A tryptophan on a surface helix was the most distinctive residue of the site addressed on this target, an alpha/beta hydrolase from Actinomycetes. Alanines, a glycine and a lysine shared its helix, and the site continued across an arginine-bearing loop to a stretch containing proline, valine and several charged residues. All structures and effects on binding described here were predicted by computation, and none was measured in a laboratory.

The target sequence was: MTTYVLVHGAWHGGWAWERVAAKLRAQGHEVHTPDLAGLGDRADGLSPEIGLRRHATELASLLESLDDVVLVGHSYGGFVVREAADRQPGKVRRIVLVDGWVGRDGESMDSRAPAGFRAWIDKLTTDGIIAVARAANVGVTEPEDVRWVESRMTPQPRLTFAEPTELTGAVEEIPCQAVLCVPNTKIPFGAWAAEFGWPAVEIASGHDVLVTEPDRLVEVLTAG

The starting design, a minibinder of 64 residues, was: MTKEELIEELEALLKEFKNYVDEFEEEEANGEVDEEDKEIFETFVGYKIAEIISTILQIIEVSK

Predicted structure:
Amino acid sequence: MTTYVLVHGAWHGGWAWERVAAKLRAQGHEVHTPDLAGLGDRADGLSPEIGLRRHATELASLLESLDDVVLVGHSYGGFVVREAADRQPGKVRRIVLVDGWVGRDGESMDSRAPAGFRAWIDKLTTDGIIAVARAANVGVTEPEDVRWVESRMTPQPRLTFAEPTELTGAVEEIPCQAVLCVPNTKIPFGAWAAEFGWPAVEIASGHDVLVTEPDRLVEVLTAG
Amino acid sequence: MTKEELIEELEALLKEFKNYVDEFEEEEANGEVDEEDKEIFETFVGYKIAEIISTILQIIEVSK
């Protein structure tokens, strides 16, 4: 029995992990799929004042009640899990970043983003809120999955992408693995994994592998 | 969303896409585009095309 904490990315919620969580629980694992502030089941609380710090602080508080956690971050969730783990390093067995954004102390999604991605996000942003992306923007194109994802996706606080991460460096002592959804020509997740020296596993899938290839993702999560 | 709402969204996306491409082509014709500008354009267009694809797929689905 292993304890998994599965942290969603931008525009998503704990719902995004539903298929993966069901499979892990069927194998006898304890699984947590928190909703980040302003997202998922907490979307009614959406506010432009919600940033990375609040997401990381709340996740660190969740980790306080757990032990020996496999902490998994999808996409934007990579920043959240690393900052939370940096505050609770004794609680985390290992980190898995699934097409996960990553930065060093003082960096943000904005500072790591390719200019074209940044331009797209800026175009989507009004009054501190990033409008909801479409399913194909996150690699979901099967019609049933498109309906399922788009009926649940919600807008993202812009500050979550702009606020720099605060890291003491404790997180660097925690083993980390990258899962890379391939092919990918937009965001250099692979180059970032290499930069940080992390072992990587590739899955043939769009960005939302937790929706499109849940069986394969579970195999990777449980192998380590 | 209804079929009608999806069609309206698609029309808006297509208009926005055309305007963005037209603006880039005008800048390129005026010699105002460097390699960084091209990279930004290609990436941004990729994200906009994905938005259009999602809308078309939904229209197809609700039309069955």

The binder lay against the site mainly through its second helix, from Ile40 to Glu61, with Phe44, Tyr47 and Glu51 gathered around the target's Trp120. From the first helix, Glu9 and Glu16 formed salt bridges with the target's Arg134 and Lys123, respectively. Each new design was made from, and compared with, the best one so far, here called the template.

The first design, carrying A50F in the second helix, ranked about level with the template. Ala50 had rested against the target's Ala136 and Asn137. The phenylalanine kept both contacts and reached the target's Lys186, while binder Ser54 gained a hydrogen bond to target Glu150. There was apparently room for a ring but no advantage in it, and the alanine was retained.

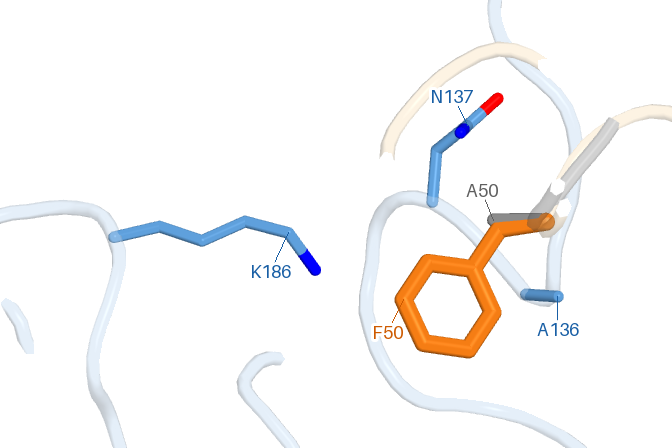
The A50F substitution, with the old side chain in gray, the new one in orange and target residues Ala136, Asn137 and Lys186 in blue. Dashes in these pictures mark polar contacts in a single prediction; some don't hold up in repeat predictions, and the text doesn't count them.

E51R ranked far worse. Glu51 had formed a hydrogen bond with the target's Trp120 and lain against its Arg134, whereas the arginine design could not be placed reliably on the target. A positive charge beside Arg134, replacing a hydrogen-bond acceptor, was a likely cause.

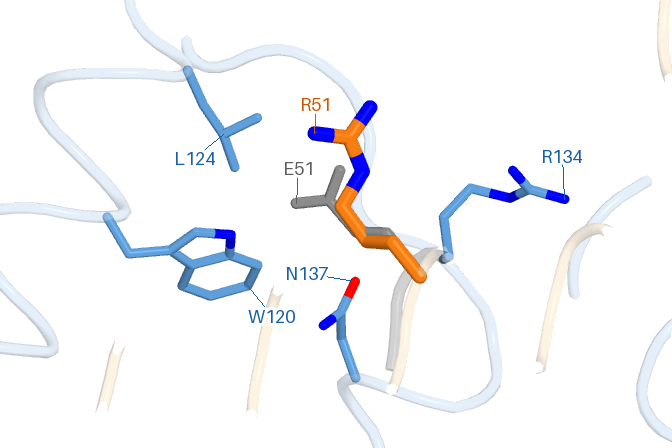
E51R laid onto the earlier design's pose, with target residues Trp120, Leu124, Arg134 and Asn137.

With S54V, the design was far superior by the score and became the template. Ser54 had touched the target's Arg134 and hydrogen-bonded to the backbone of Ala135 and Ala136. Valine instead settled against Ala136, Thr141 and Val146, a largely nonpolar patch that probably suited its methyl groups better than a hydroxyl. The rest of the interface also shifted. Binder Glu36 and Glu39 engaged target Ala115, and binder Ile40 reached Ala119. Meanwhile, binder Tyr47 lost its contact with Phe117 and its backbone hydrogen bond with Asn137, and binder Ala50 parted from Asn137.

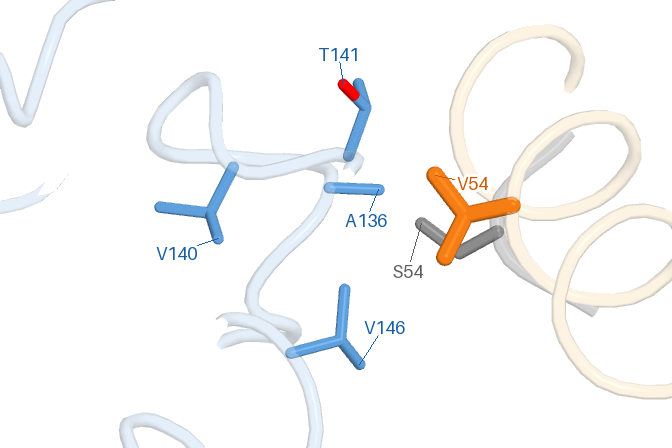
S54V, with the old binder laid onto the new pose, among target residues Ala136, Val140, Thr141 and Val146.

T43S ranked far below this new template. Thr43 had sat against the target's Gly116, and with serine the model found no dependable binding arrangement. Because glycine leaves the helix backbone exposed, the threonine methyl group may have supplied a close fit that serine could not.

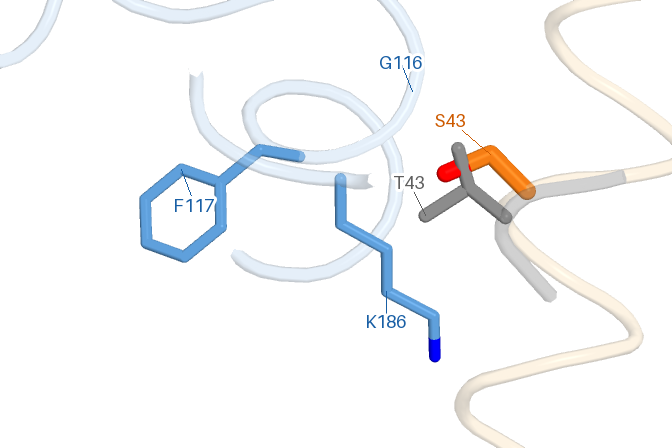
T43S beside target residues Gly116, Phe117 and Lys186.

The F44A design was far inferior by the score. The ring of Phe44 had spanned the target's Ala119, Trp120 and Lys123, and reducing it to a methyl group left the binder's position uncertain. This suggested that the ring was one of the main nonpolar anchors.

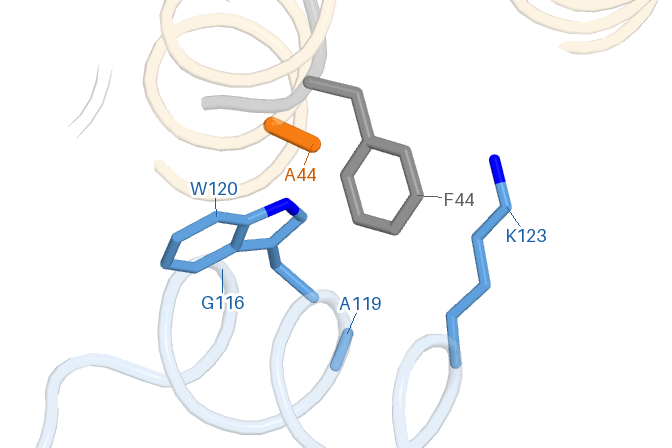
F44A with target residues Gly116, Ala119, Trp120 and Lys123.

In the first helix, E16R ranked worse. Glu16 no longer held its original salt bridge in the template, and neither it nor the arginine touched the target consistently. Elsewhere, binder Glu51 lost its packing against target Asn137. Repulsion from the target's Lys123 was conceivable, but the direct contacts did not explain the result.

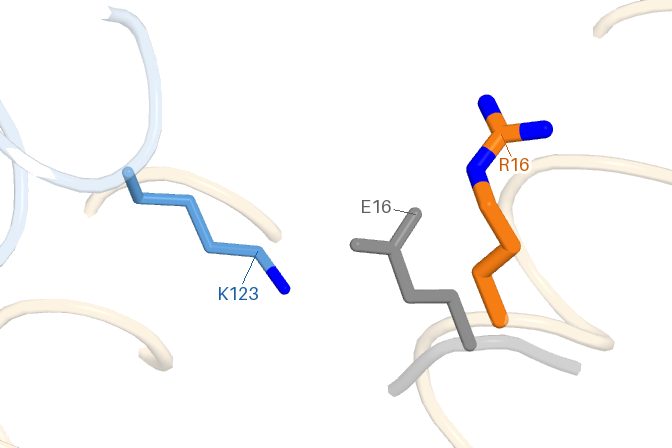
E16R and the target's Lys123.

Q58E gave a design that ranked far worse. Gln58 had only grazed the target's Arg134 and Val146, while the glutamate placed a negative charge near its Glu150. Binder Ile40 gained a contact with target Gly116, but Glu39 lost its hydrogen bond to target Ala115 and Phe44 its contact with target Ala119. Since glutamine and glutamate are nearly identical in shape, charge repulsion was the most plausible explanation.

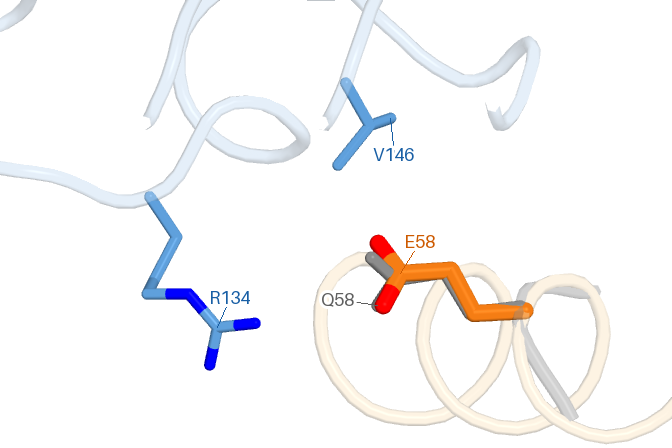
Q58E near target residues Arg134 and Val146.

The next design combined F44I, A50F and L57M, and was far inferior by the score. In the template, Phe44 had covered the target's Ala119, Trp120 and Lys123, whereas Ala50 had merely brushed Ala136, and Leu57 had brushed Thr141 and Pro143. No credible complex emerged for the variant. Loss of the Phe44 ring would agree with the F44A result, although the three effects could not be separated.

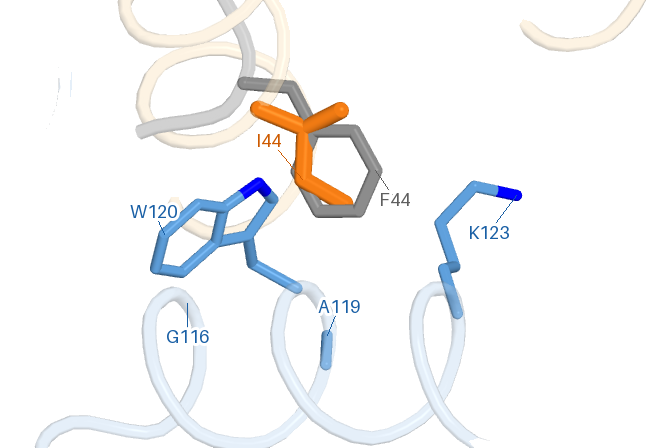
F44I with target residues Gly116, Ala119, Trp120 and Lys123.

E51D ranked worse than the template. In that template, Glu51 lay against the target's Arg134 and Asn137 and hydrogen-bonded to the latter. Aspartate preserved the charge, the Arg134 contact and the hydrogen bond, but not the packing against Asn137. Together with E51R, this implied that the position favored both a negative charge and the reach of glutamate.

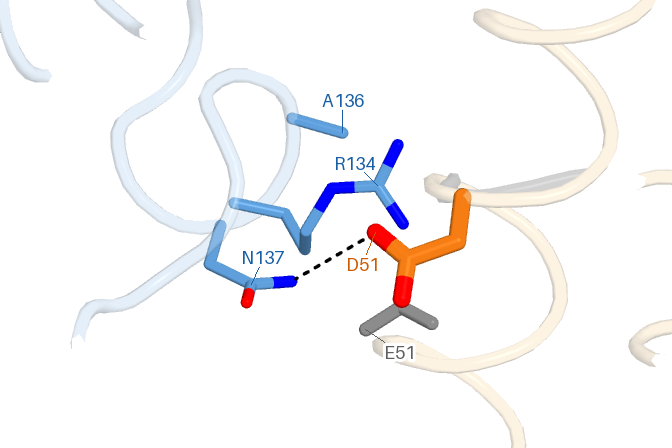
E51D beside target residues Arg134, Ala136 and Asn137.

Near the end of the second helix, E61W left the ranking essentially unchanged and was not carried forward. Glu61 had leaned on the target's Pro143, and tryptophan kept that contact while adding Glu144. This edge of the interface seemed to tolerate bulk without rewarding it.

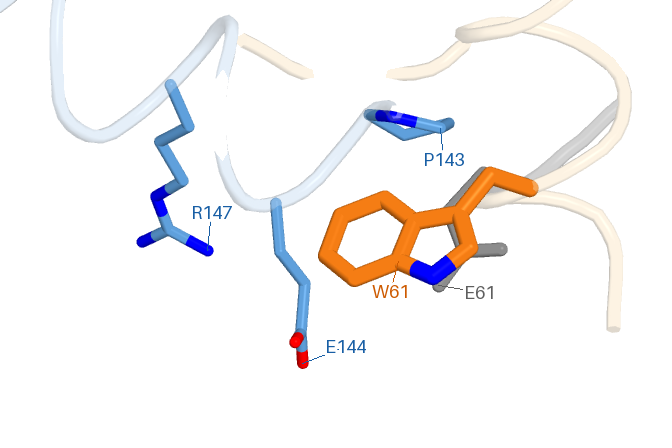
E61W with target residues Pro143, Glu144 and Arg147.

By the score, L57I was far inferior. Leu57 had made only glancing contact with the target's Thr141 and Pro143. Isoleucine packed against Pro143, and binder Tyr47 recovered its backbone hydrogen bond with target Asn137, so the contacts offered no reason for the decline. The lower helix propensity of a β-branched residue may have contributed.

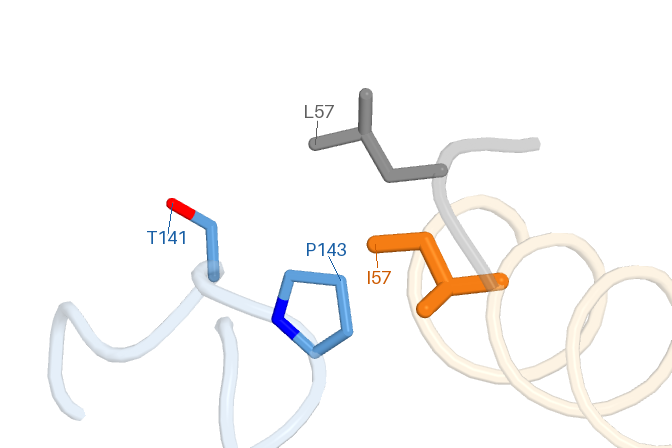
L57I next to target residues Thr141 and Pro143.

The design with Y47E ranked far worse. Tyr47 had lain against the target's Trp120 and Asn137. Glutamate still touched Trp120, and it formed a hydrogen bond to Asn137 and a salt bridge with Lys186, although binder Glu39 lost its hydrogen bond to target Ala115. The new polar interactions presumably did not repay the cost of placing a charge against the tryptophan ring.

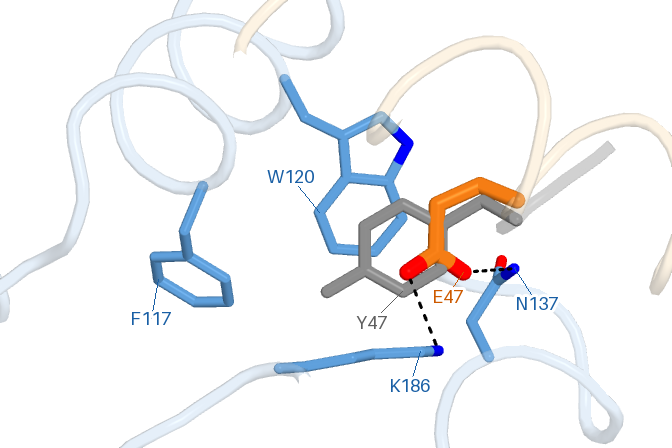
Y47E among target residues Phe117, Trp120, Asn137 and Lys186.

E39R fell far below the template in rank. Glu39 had hydrogen-bonded to the backbone of the target's Ala115, and with arginine no well-defined complex was predicted. Ala115 lay at the start of a helix, where free backbone amides and a partial positive charge generally favor a carboxylate, so the charge reversal probably removed a helix-capping interaction.

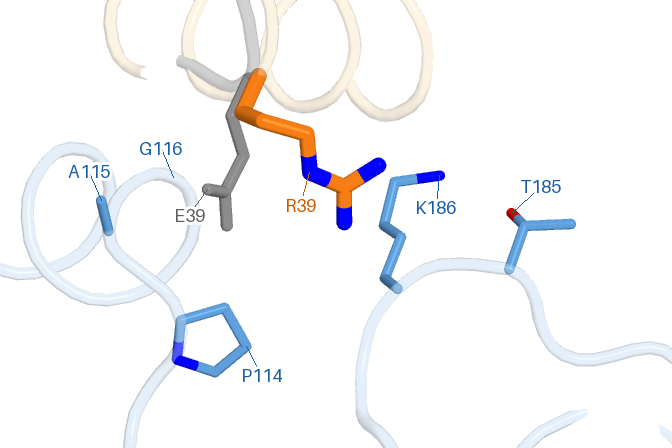
E39R laid onto the earlier design's pose, with target residues Pro114, Ala115, Gly116 and Lys186.

One helical turn away, E36Y proved far inferior by the score. Glu36 had rested on the target's Ala115, and the tyrosine design could not be positioned with confidence. The ring may have been too bulky, or the negative charge may have mattered near the start of the target helix, but so modest a contact did not settle the question.

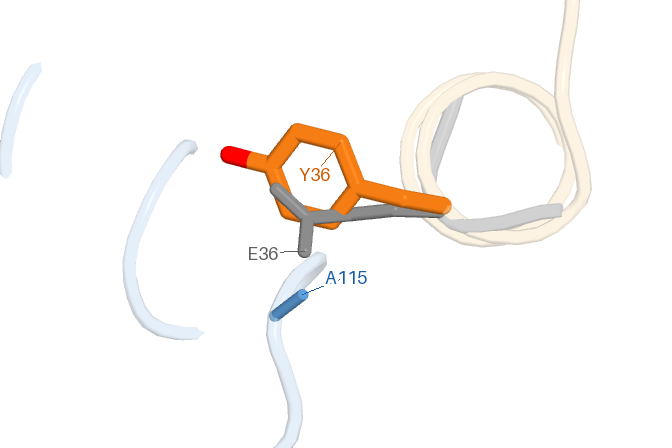
E36Y laid onto the earlier design's pose, beside the target's Ala115.

F44D ranked far worse. Aspartate formed a salt bridge with the target's Lys123 but gave up the ring's packing across Ala119, Trp120 and Lys123, and binder Glu51 lost both its hydrogen bond and its packing with target Asn137. An ion pair was apparently a poor exchange for a broad nonpolar surface, consistent with the other designs that lacked Phe44.

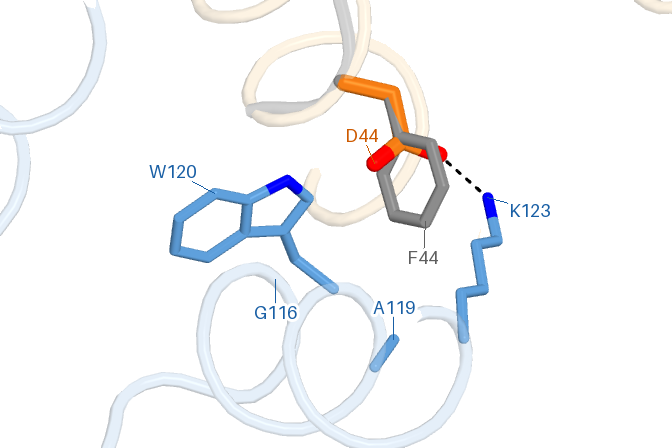
F44D with target residues Gly116, Ala119, Trp120 and Lys123.

Y47I ranked better, and it joined S54V in the template. Where tyrosine had touched both Trp120 and Asn137 of the target, isoleucine touched only Trp120. The gain therefore came without any new contact. Considered alongside Y47E, it suggested that a compact nonpolar side chain was the better partner for the tryptophan at this position.

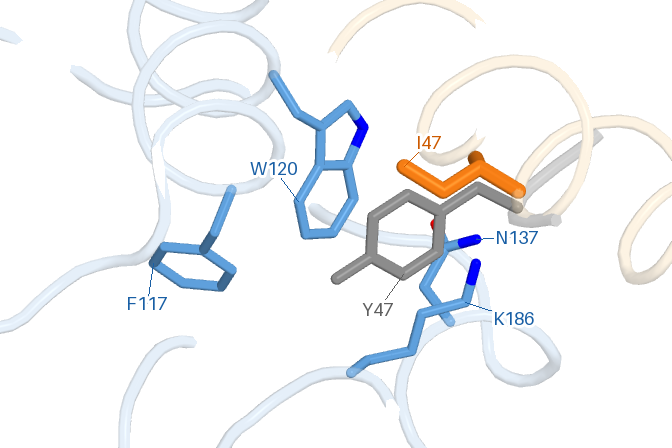
Y47I among target residues Phe117, Trp120, Asn137 and Lys186.

At the same position, I47F was inferior by the score. Phenylalanine retained the isoleucine's contact with target Trp120 and extended to Asn137 and Lys186. Binder Glu39 lost its packing on target Ala115, while binder Glu61 was no longer close to the like charge of target Glu144. Both aromatic residues had thus ranked below isoleucine, perhaps because a ring here slightly disturbed the seating of the helix.

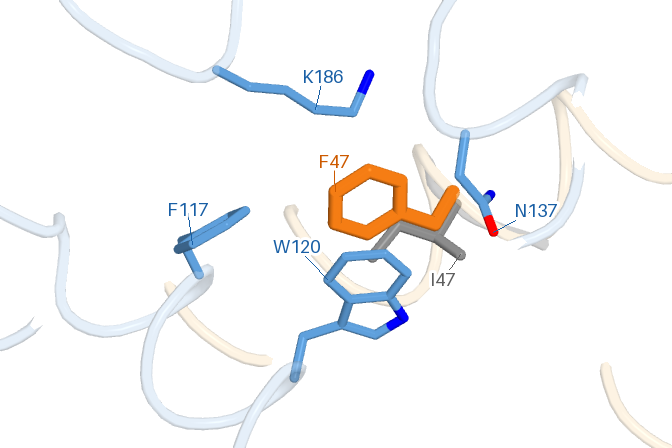
I47F among target residues Phe117, Trp120, Asn137 and Lys186.

A design combining E9D, Q58L and E61D ranked better and became the template. Asp9 kept the salt bridge that Glu9 had made with the target's Arg134, against which binder Leu13 now also packed. Gln58 had only skimmed the target's Arg134, Val146 and Arg147, whereas Leu58 lay against Pro143 and Val146, extending the nonpolar contact made by binder Val54. Asp61 stayed on Pro143 but exchanged the glutamate's proximity to target Glu144 for a salt bridge with Arg147. Improved packing and charge pairing were both plausible contributors, although none of the substitutions was tested alone.

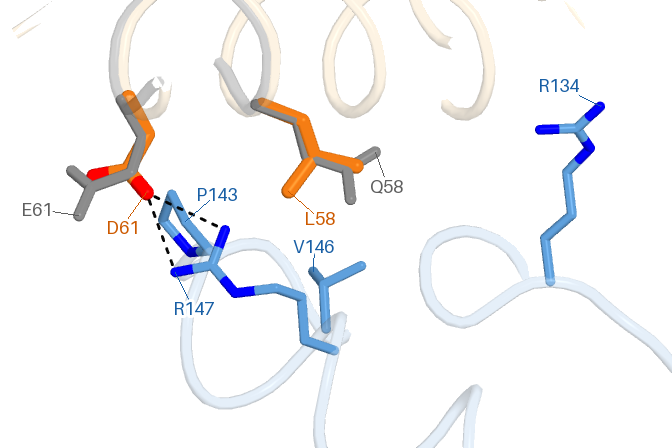
Q58L and E61D with target residues Arg134, Pro143, Val146 and Arg147.

This design was the best overall. It carried E9D, Y47I, S54V, Q58L and E61D, ranked far better than the starting design, and had a confidently predicted interface.

Its sequence was: MTKEELIEDLEALLKEFKNYVDEFEEEEANGEVDEEDKEIFETFVGIKIAEIIVTILLIIDVSK

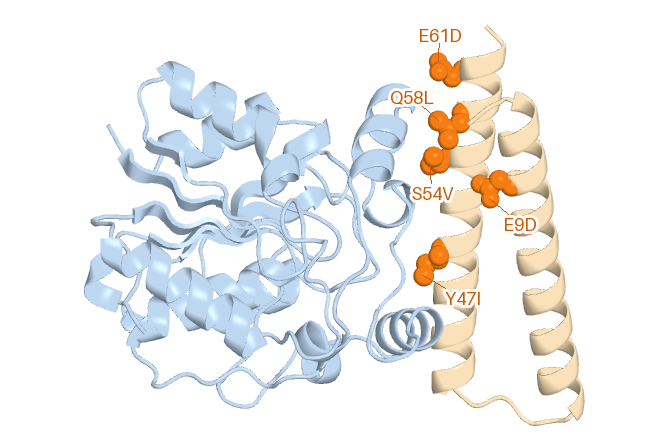
The whole final complex, with the target in pale blue, the binder in pale orange and the side chains that differ from the start as orange spheres.

Taken together, the predictions favored a binder helix that presented two nonpolar clusters to this target. In the first, Phe44 covered the target's Ala119, Trp120 and Lys123, the compact Ile47 met Trp120, and Thr43 fitted against Gly116, with Ile40 alongside on Ala115 and Ala119. In the second, Val54 occupied the patch formed by the target's Ala136, Thr141 and Val146, the change that gave the largest gain. Leu58 continued that cluster toward target Pro143, though its support came only from a combined design.

Around these clusters, the predictions favored acidic side chains where the target offered a positive charge or a hydrogen-bond donor. Binder Glu36 and Glu39 lay at the start of the target helix bearing Ala115, Glu51 met Arg134 and Asn137, Asp9 paired with Arg134, and Asp61 paired with Arg147. Larger rings at binder positions 50 and 61 brought no benefit. The predictions disfavored arginine at binder positions 16, 39 and 51, an acid at 44, 47 or 58, shorter side chains at 43, 44 and 51, tyrosine at 36 and isoleucine at 57. Predicted binding depended more on matching each side chain to the chemistry of its patch than on adding contacts.